The target, a KTSC domain-containing protein from a marine sediment metagenome: MAKFVPVVSAAMTAIKFERETGRLVVQFGEDSFYEYDGVSNEVVLDVLFADSIGSAFSALVKRGGFAFRKIPAAQA

The starting design, an 86-residue minibinder: MELIKKLKKNGKEVFEKFKEFANKNPEDLNEEEKEILTYYSKKLGVKDIEELILKIKAASKNESALQFLEQQFEEFAEEEVEELLQ

Folding the sequences together gives this model.
Amino acid sequence: MAKFVPVVSAAMTAIKFERETGRLVVQFGEDSFYEYDGVSNEVVLDVLFADSIGSAFSALVKRGGFAFRKIPAAQA
Amino acid sequence: MELIKKLKKNGKEVFEKFKEFANKNPEDLNEEEKEILTYYSKKLGVKDIEELILKIKAASKNESALQFLEQQFEEFAEEEVEELLQ
Repeated sequence: MAKFVPVVSAAMTAIKFERETGRLVVQFGEDSFYEYDGVSNEVVLDVLFADSIGSAFSALVKRGGFAFRKIPAAQA
Repeated sequence: MELIKKLKKNGKEVFEKFKEFANKNPEDLNEEEKEILTYYSKKLGVKDIEELILKIKAASKNESALQFLEQQFEEFAEEEVEELLQ
């Protein structure tokens, strides 16, 4: 079962990735969560290994064409 | 391969072995070690062994990447056990 991994970034706090479904959940601040559909494991690795996780997330995920929505913490 | 079967015991153990491989000179990797790196590069969606080694080396300075990889190797081990429970 996938669990949140903390990240070091100005805005992002943690991410959770469900490899089987491609569901990427991103936490901003304490209680803001966004869900991205159909993200590949390669993209997640590229974000986490980047010099700036926040910049890579913006370039590869936010601007990557994935459907997304804000979700309540209970659904994260 | 038999080495992959031996490494299926524990995702953390597989990951520790993986870090050991990444610290070797490429010429020091034997065929079995190359097979392991190839197998997991495919599961991780990484282009090839060379890119995987670079990511593992970079992860030594990146706690988030380390935790993420460790979790994935644990997931791989769980999947492999489920495949054996036919």

All structures and binding outcomes described here came from a model; none was measured.

The site centred on a target helix bearing hydrophobic L45, L48 and F49 beside acidic E42 and D46, and extended to R19 and the target's N-terminal stretch. The binder met it mainly with helices 4 and 5. Its K55, A58, A59, A65 and L69 gathered around target F49, while its F68 lay against target V5, F17, V44, L45 and L48. Each mutant was made from, and compared with, the incumbent, the best binder design so far.

The first mutant, A58K with Q72E, underperformed in silico. K58 still rested on target F49, and E72 kept the hydrogen bond to target N41 while adding a salt bridge to R19. Placing a long, charged side chain beside the aromatic ring may have cost more than the bridge returned.

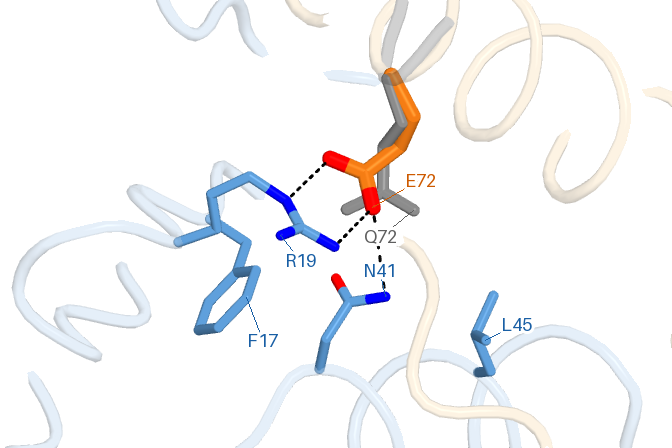
Q72E beside target R19 and N41, with the old side chain gray, the new one orange and target residues blue. These views use one predicted model apiece and draw its polar contacts as dashes; the text counts only contacts that most of the models share.

K55R, A58G and S64D together greatly reduced predicted binding. R55 kept the salt bridge to target D46 but left L45, and glycine lost hold of target F49. D64 traded serine's hydrogen bond to the target's P6 backbone for one to V8, bringing a charge against hydrophobic V7 and I53.

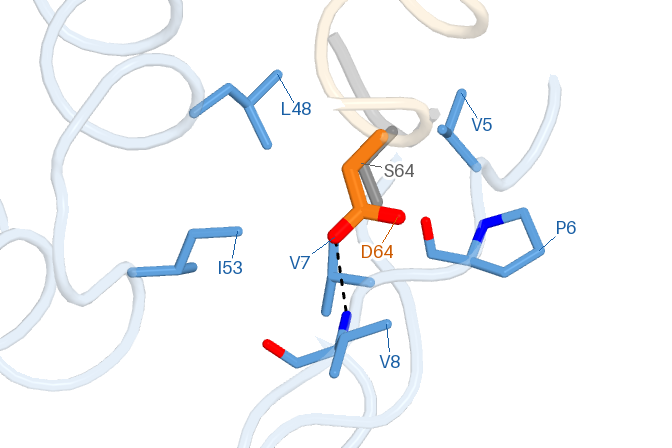
S64D near target P6, V7, V8 and I53.

K55Y with A65G came out ahead in the prediction and became the incumbent. On helix 4, tyrosine covered target L45 and F49 as lysine had, and replaced the salt bridge to D46 with a hydrogen bond. G65 only grazed target F49, but binder N62 now leaned on it. A ring with a polar tip plausibly suited this boundary between hydrophobic and acidic surface, although neither swap was tested alone.

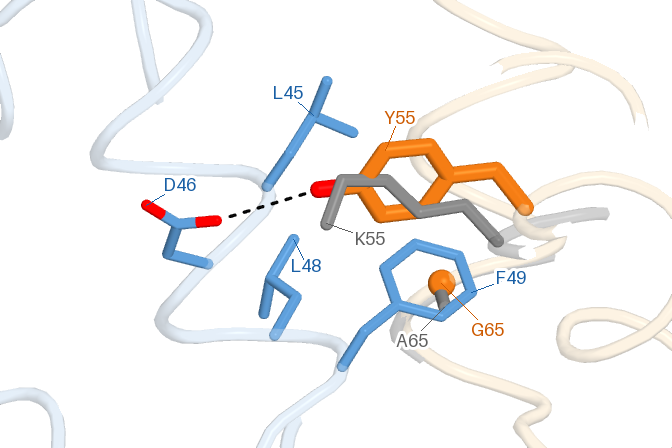
K55Y and A65G with target L45, D46, L48 and F49.

F68Q and E75Q, both on helix 5, fell far behind in the prediction. The swaps removed a ring nestled among target F17, N41, V44, L45 and L48, and a charge near the target's N-terminus. The model could not place this mutant reliably.

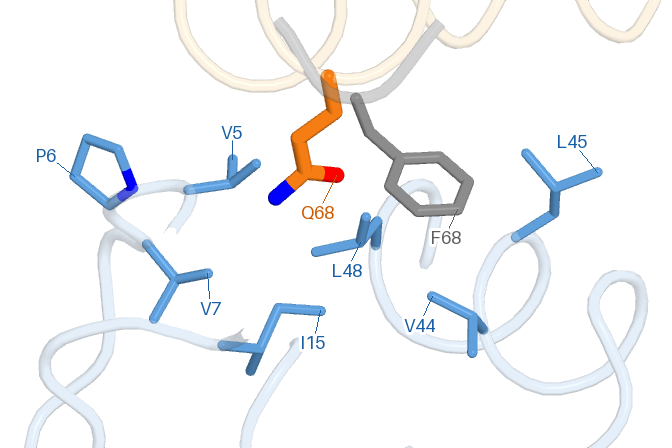
F68Q overlaid on the incumbent's pose, near target V44, L45 and L48.

K6L, E51K and F68Q improved predicted binding, and all were carried forward. On helix 4, E51 had faced a like charge in target E42; K51 formed salt bridges with both E42 and D46. Q68 retained only target L48, and L6 lay away from the interface. Since F68Q had also appeared in the preceding mutant, the charge reversal was the likeliest source of the gain.

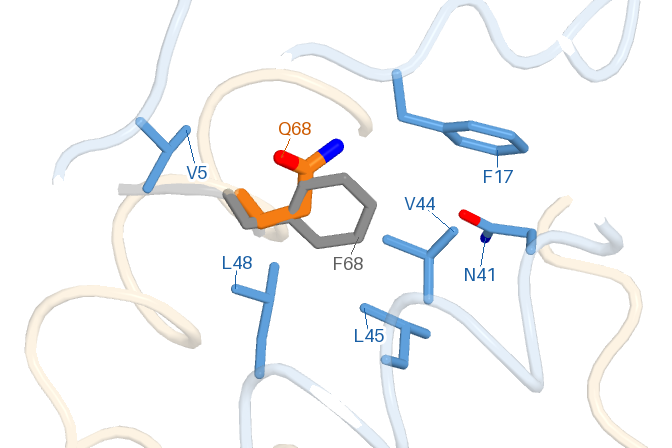
F68Q with target F17, V44, L45 and L48.

The mutant carrying L44Q, Q68R and L69F underperformed badly in silico, with no dependable placement. Binder L44 had made a backbone hydrogen bond to target N41, and Q68 and L69 had lain along the target helix's hydrophobic face. Added charge and bulk may have fitted poorly there.

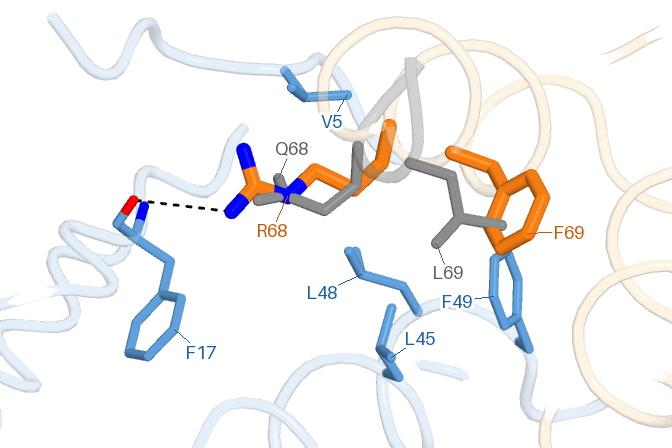
Q68R and L69F near target L45, L48 and F49.

Predicted binding dropped steeply with K47R, A58E and E78K, and the docking became uncertain. Binder K47 and E78 had been peripheral, so suspicion fell on the carboxylate introduced where A58 had met target F49.

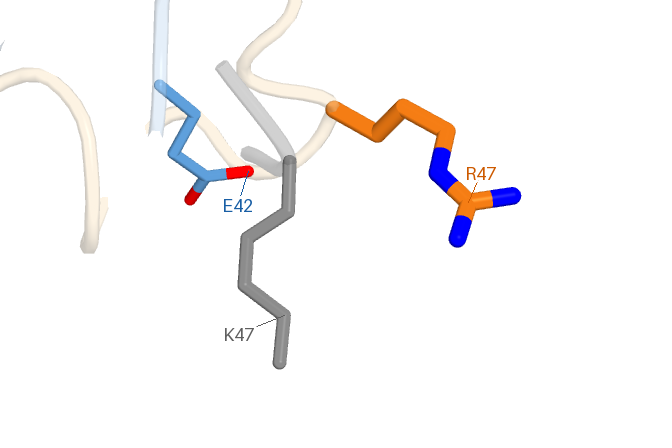
K47R overlaid on the incumbent's pose, beside target E42.

L7Q, V46I and Q67A outperformed the incumbent in silico and replaced it. In the loop before helix 4, isoleucine reached target L45, which valine had merely brushed, so its extra carbon may have filled a gap. A67 kept target V5 but released P6, and Q7 made no lasting contact. Elsewhere, binder L44 and K47 settled against target R19 and E42 respectively, while binder K51 lost its bridge to E42.

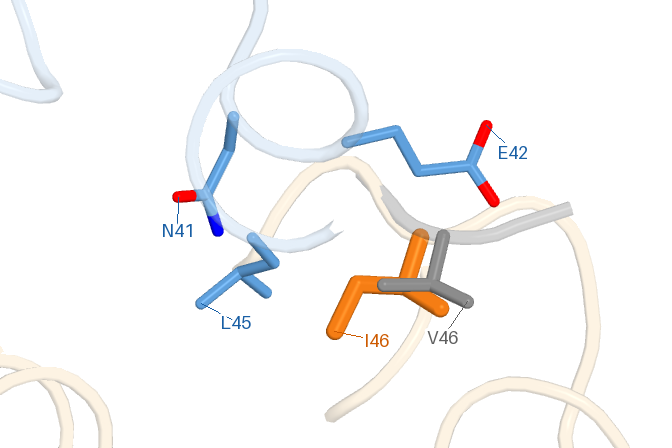
V46I with target N41, E42 and L45.

With D48T, S64A and E75Q, predicted binding was reduced. Alanine lacked the hydroxyl for serine's hydrogen bond to the target's P6 backbone, and Q75 lost glutamate's bond to the backbone of target A2. Either loss could have mattered; T48 stayed clear of the target.

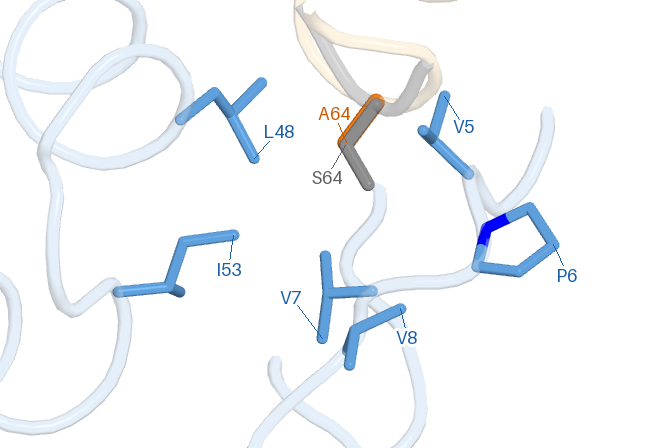
S64A beside target V5, P6 and V7.

G45A, Y55N and Q68K came out far behind in the prediction, leaving no trustworthy pose. Asparagine probably could not replace tyrosine's coverage of target L45 and F49, and lysine put a charge where Q68 had touched target V5 and L48. Losing the loop glycine might also have strained the binder.

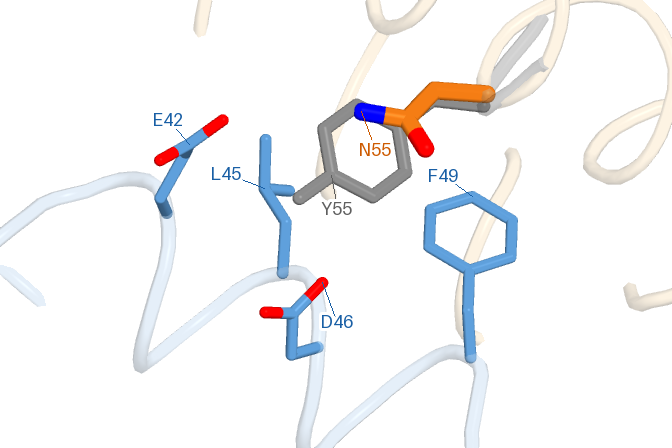
Y55N overlaid on the incumbent's pose, near target L45, D46 and F49.

F21Y, E75Q and F76I left predicted binding essentially unchanged, and the incumbent stayed. Y21 was outside the interface, and position 76 only skimmed target R19 with either side chain. Q75 again gave up the bond to target A2, here without evident net cost.

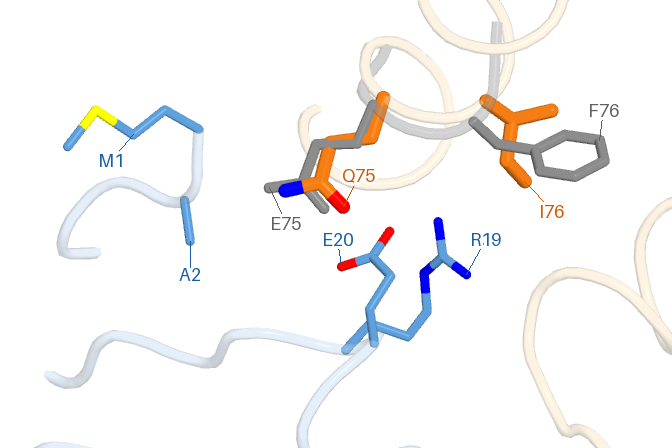
E75Q and F76I with target M1, A2, R19 and E20.

The combination of K43R, S64A and E75Q underperformed in silico. R43 preserved a backbone hydrogen bond to target R19, but the bonds from binder positions 64 and 75 to target P6 and A2 disappeared, as they had when these swaps were paired before.

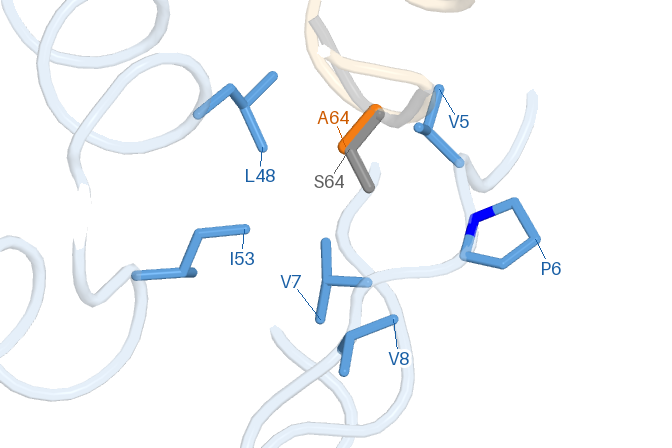
S64A among target P6, V7, L48 and I53.

A67L, Q68P and E79L sharply reduced predicted binding. Leucine at 79 forfeited the salt bridge to target R19, and L67 scarcely reached target V5. P68 still touched target V5 and L48, but proline may have distorted helix 5, since nearby binder N62 and S64 both lost their hydrogen bonds to the target backbone.

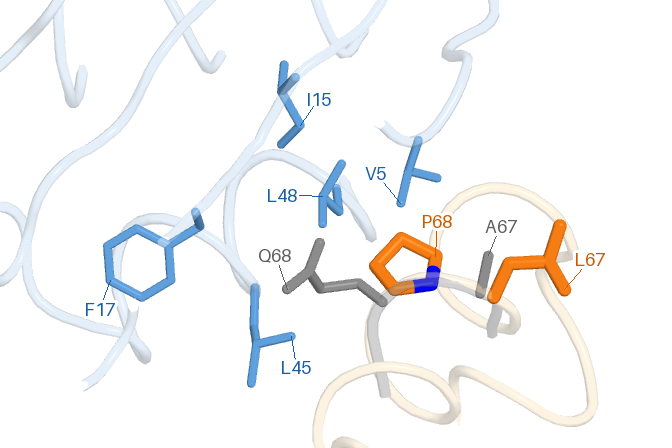
Q68P and A67L near target V5, F17 and L48.

K51T, N62Y and S64D trailed far behind in the prediction, and the binding arrangement was unresolved. The replaced side chains had supplied the salt bridge to target D46 and hydrogen bonds to the backbone of target L48 and P6, so several polar anchors were probably lost together.

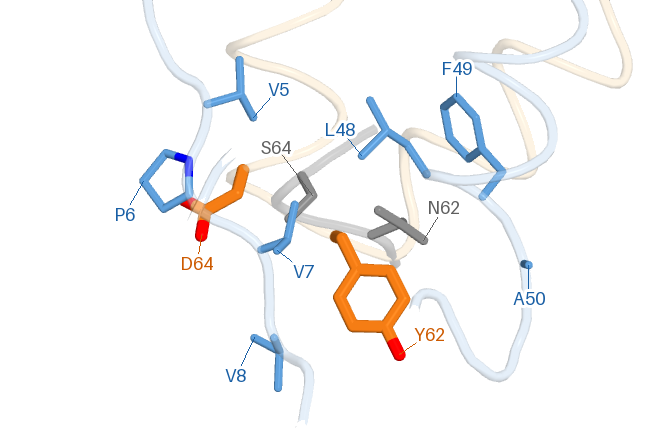
N62Y and S64D overlaid on the incumbent's pose, near target P6, V7, L48 and F49.

For L66F, L69F and E75K, predicted binding was much reduced. F69 held target L45 but lost F49, suggesting that leucine fitted better, while F66 remained marginal. K75 exchanged the bond to target A2 for a salt bridge to E20, and binder E79 lost its bridge to target R19.

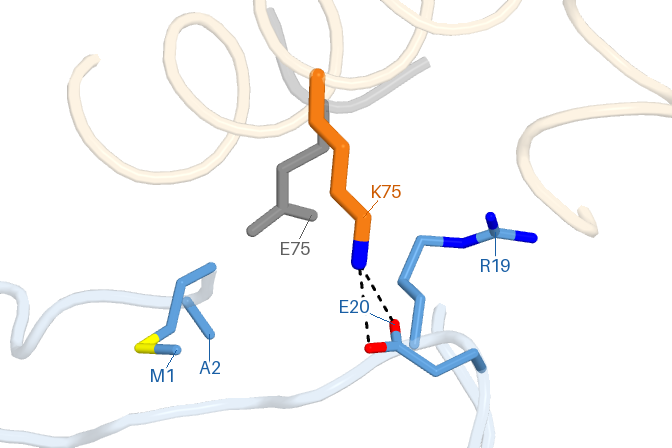
E75K with target A2, R19 and E20.

E2K with E75Q came out behind in the prediction. Binder position 2 was off the interface, and Q75 lost the bond to target A2. Binder K51 regained its bridge to target E42, but binder L44 and E79 both let go of target R19.

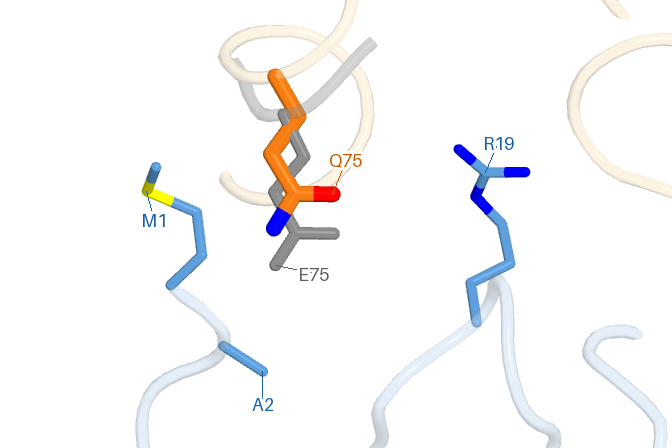
E75Q beside target M1, A2 and R19.

L66R with E75Q underperformed in silico. Arginine, like leucine, hardly met target F49. The bond to target A2 again vanished, along with the contacts of binder L44 and E79 with target R19. Those R19 contacts had survived in the E75Q mutant that tied, so their loss may explain the difference.

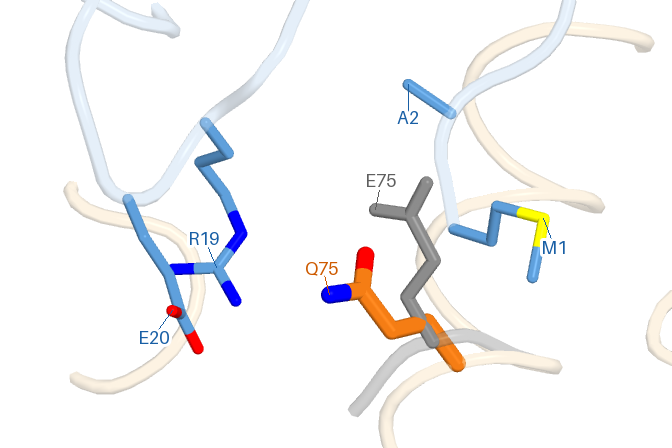
E75Q near target M1, A2, R19 and E20.

The best design overall carried K6L, L7Q, V46I, E51K, K55Y, A65G, Q67A and F68Q. It far outperformed the starting design in silico, with a confidently modelled interface.

Its sequence: MELIKLQKKNGKEVFEKFKEFANKNPEDLNEEEKEILTYYSKKLGIKDIEKLILYIKAASKNESGLAQLEQQFEEFAEEEVEELLQ

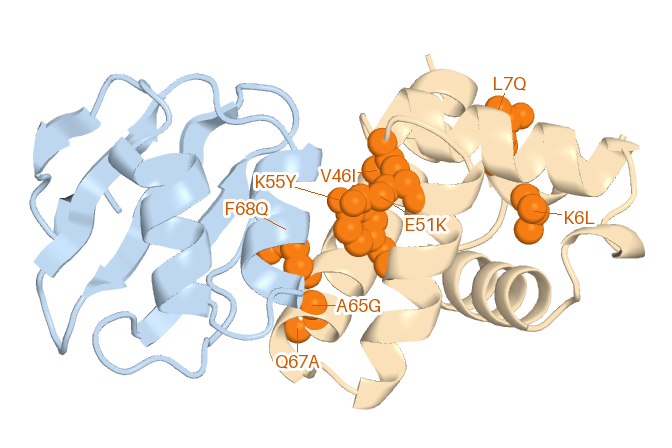
The final complex, with the target pale blue, the binder pale orange and side chains that differ from the start as orange spheres.

The predictions favored a binder that covered the target's L45, L48 and F49 with closely fitting side chains: isoleucine at 46, tyrosine at 55, small alanines at 58 and 59, and leucine at 69. They also favored complementary charges around that patch, with binder K51 facing the target's acidic E42 and D46, and binder E79 facing target R19. Polar binder residues N62, S64, Q71 and E75 completed the interface through hydrogen bonds to the target backbone.

Because swaps always came in groups, individual preferences remained inferences. Binder position 68 accommodated phenylalanine or, in suitable company, glutamine, whereas mutants with arginine, lysine or proline there fared much worse in silico. The predictions likewise argued against charge or glycine at 58, an acid at 51, an aromatic ring at 69, and alanine or aspartate in place of serine at 64.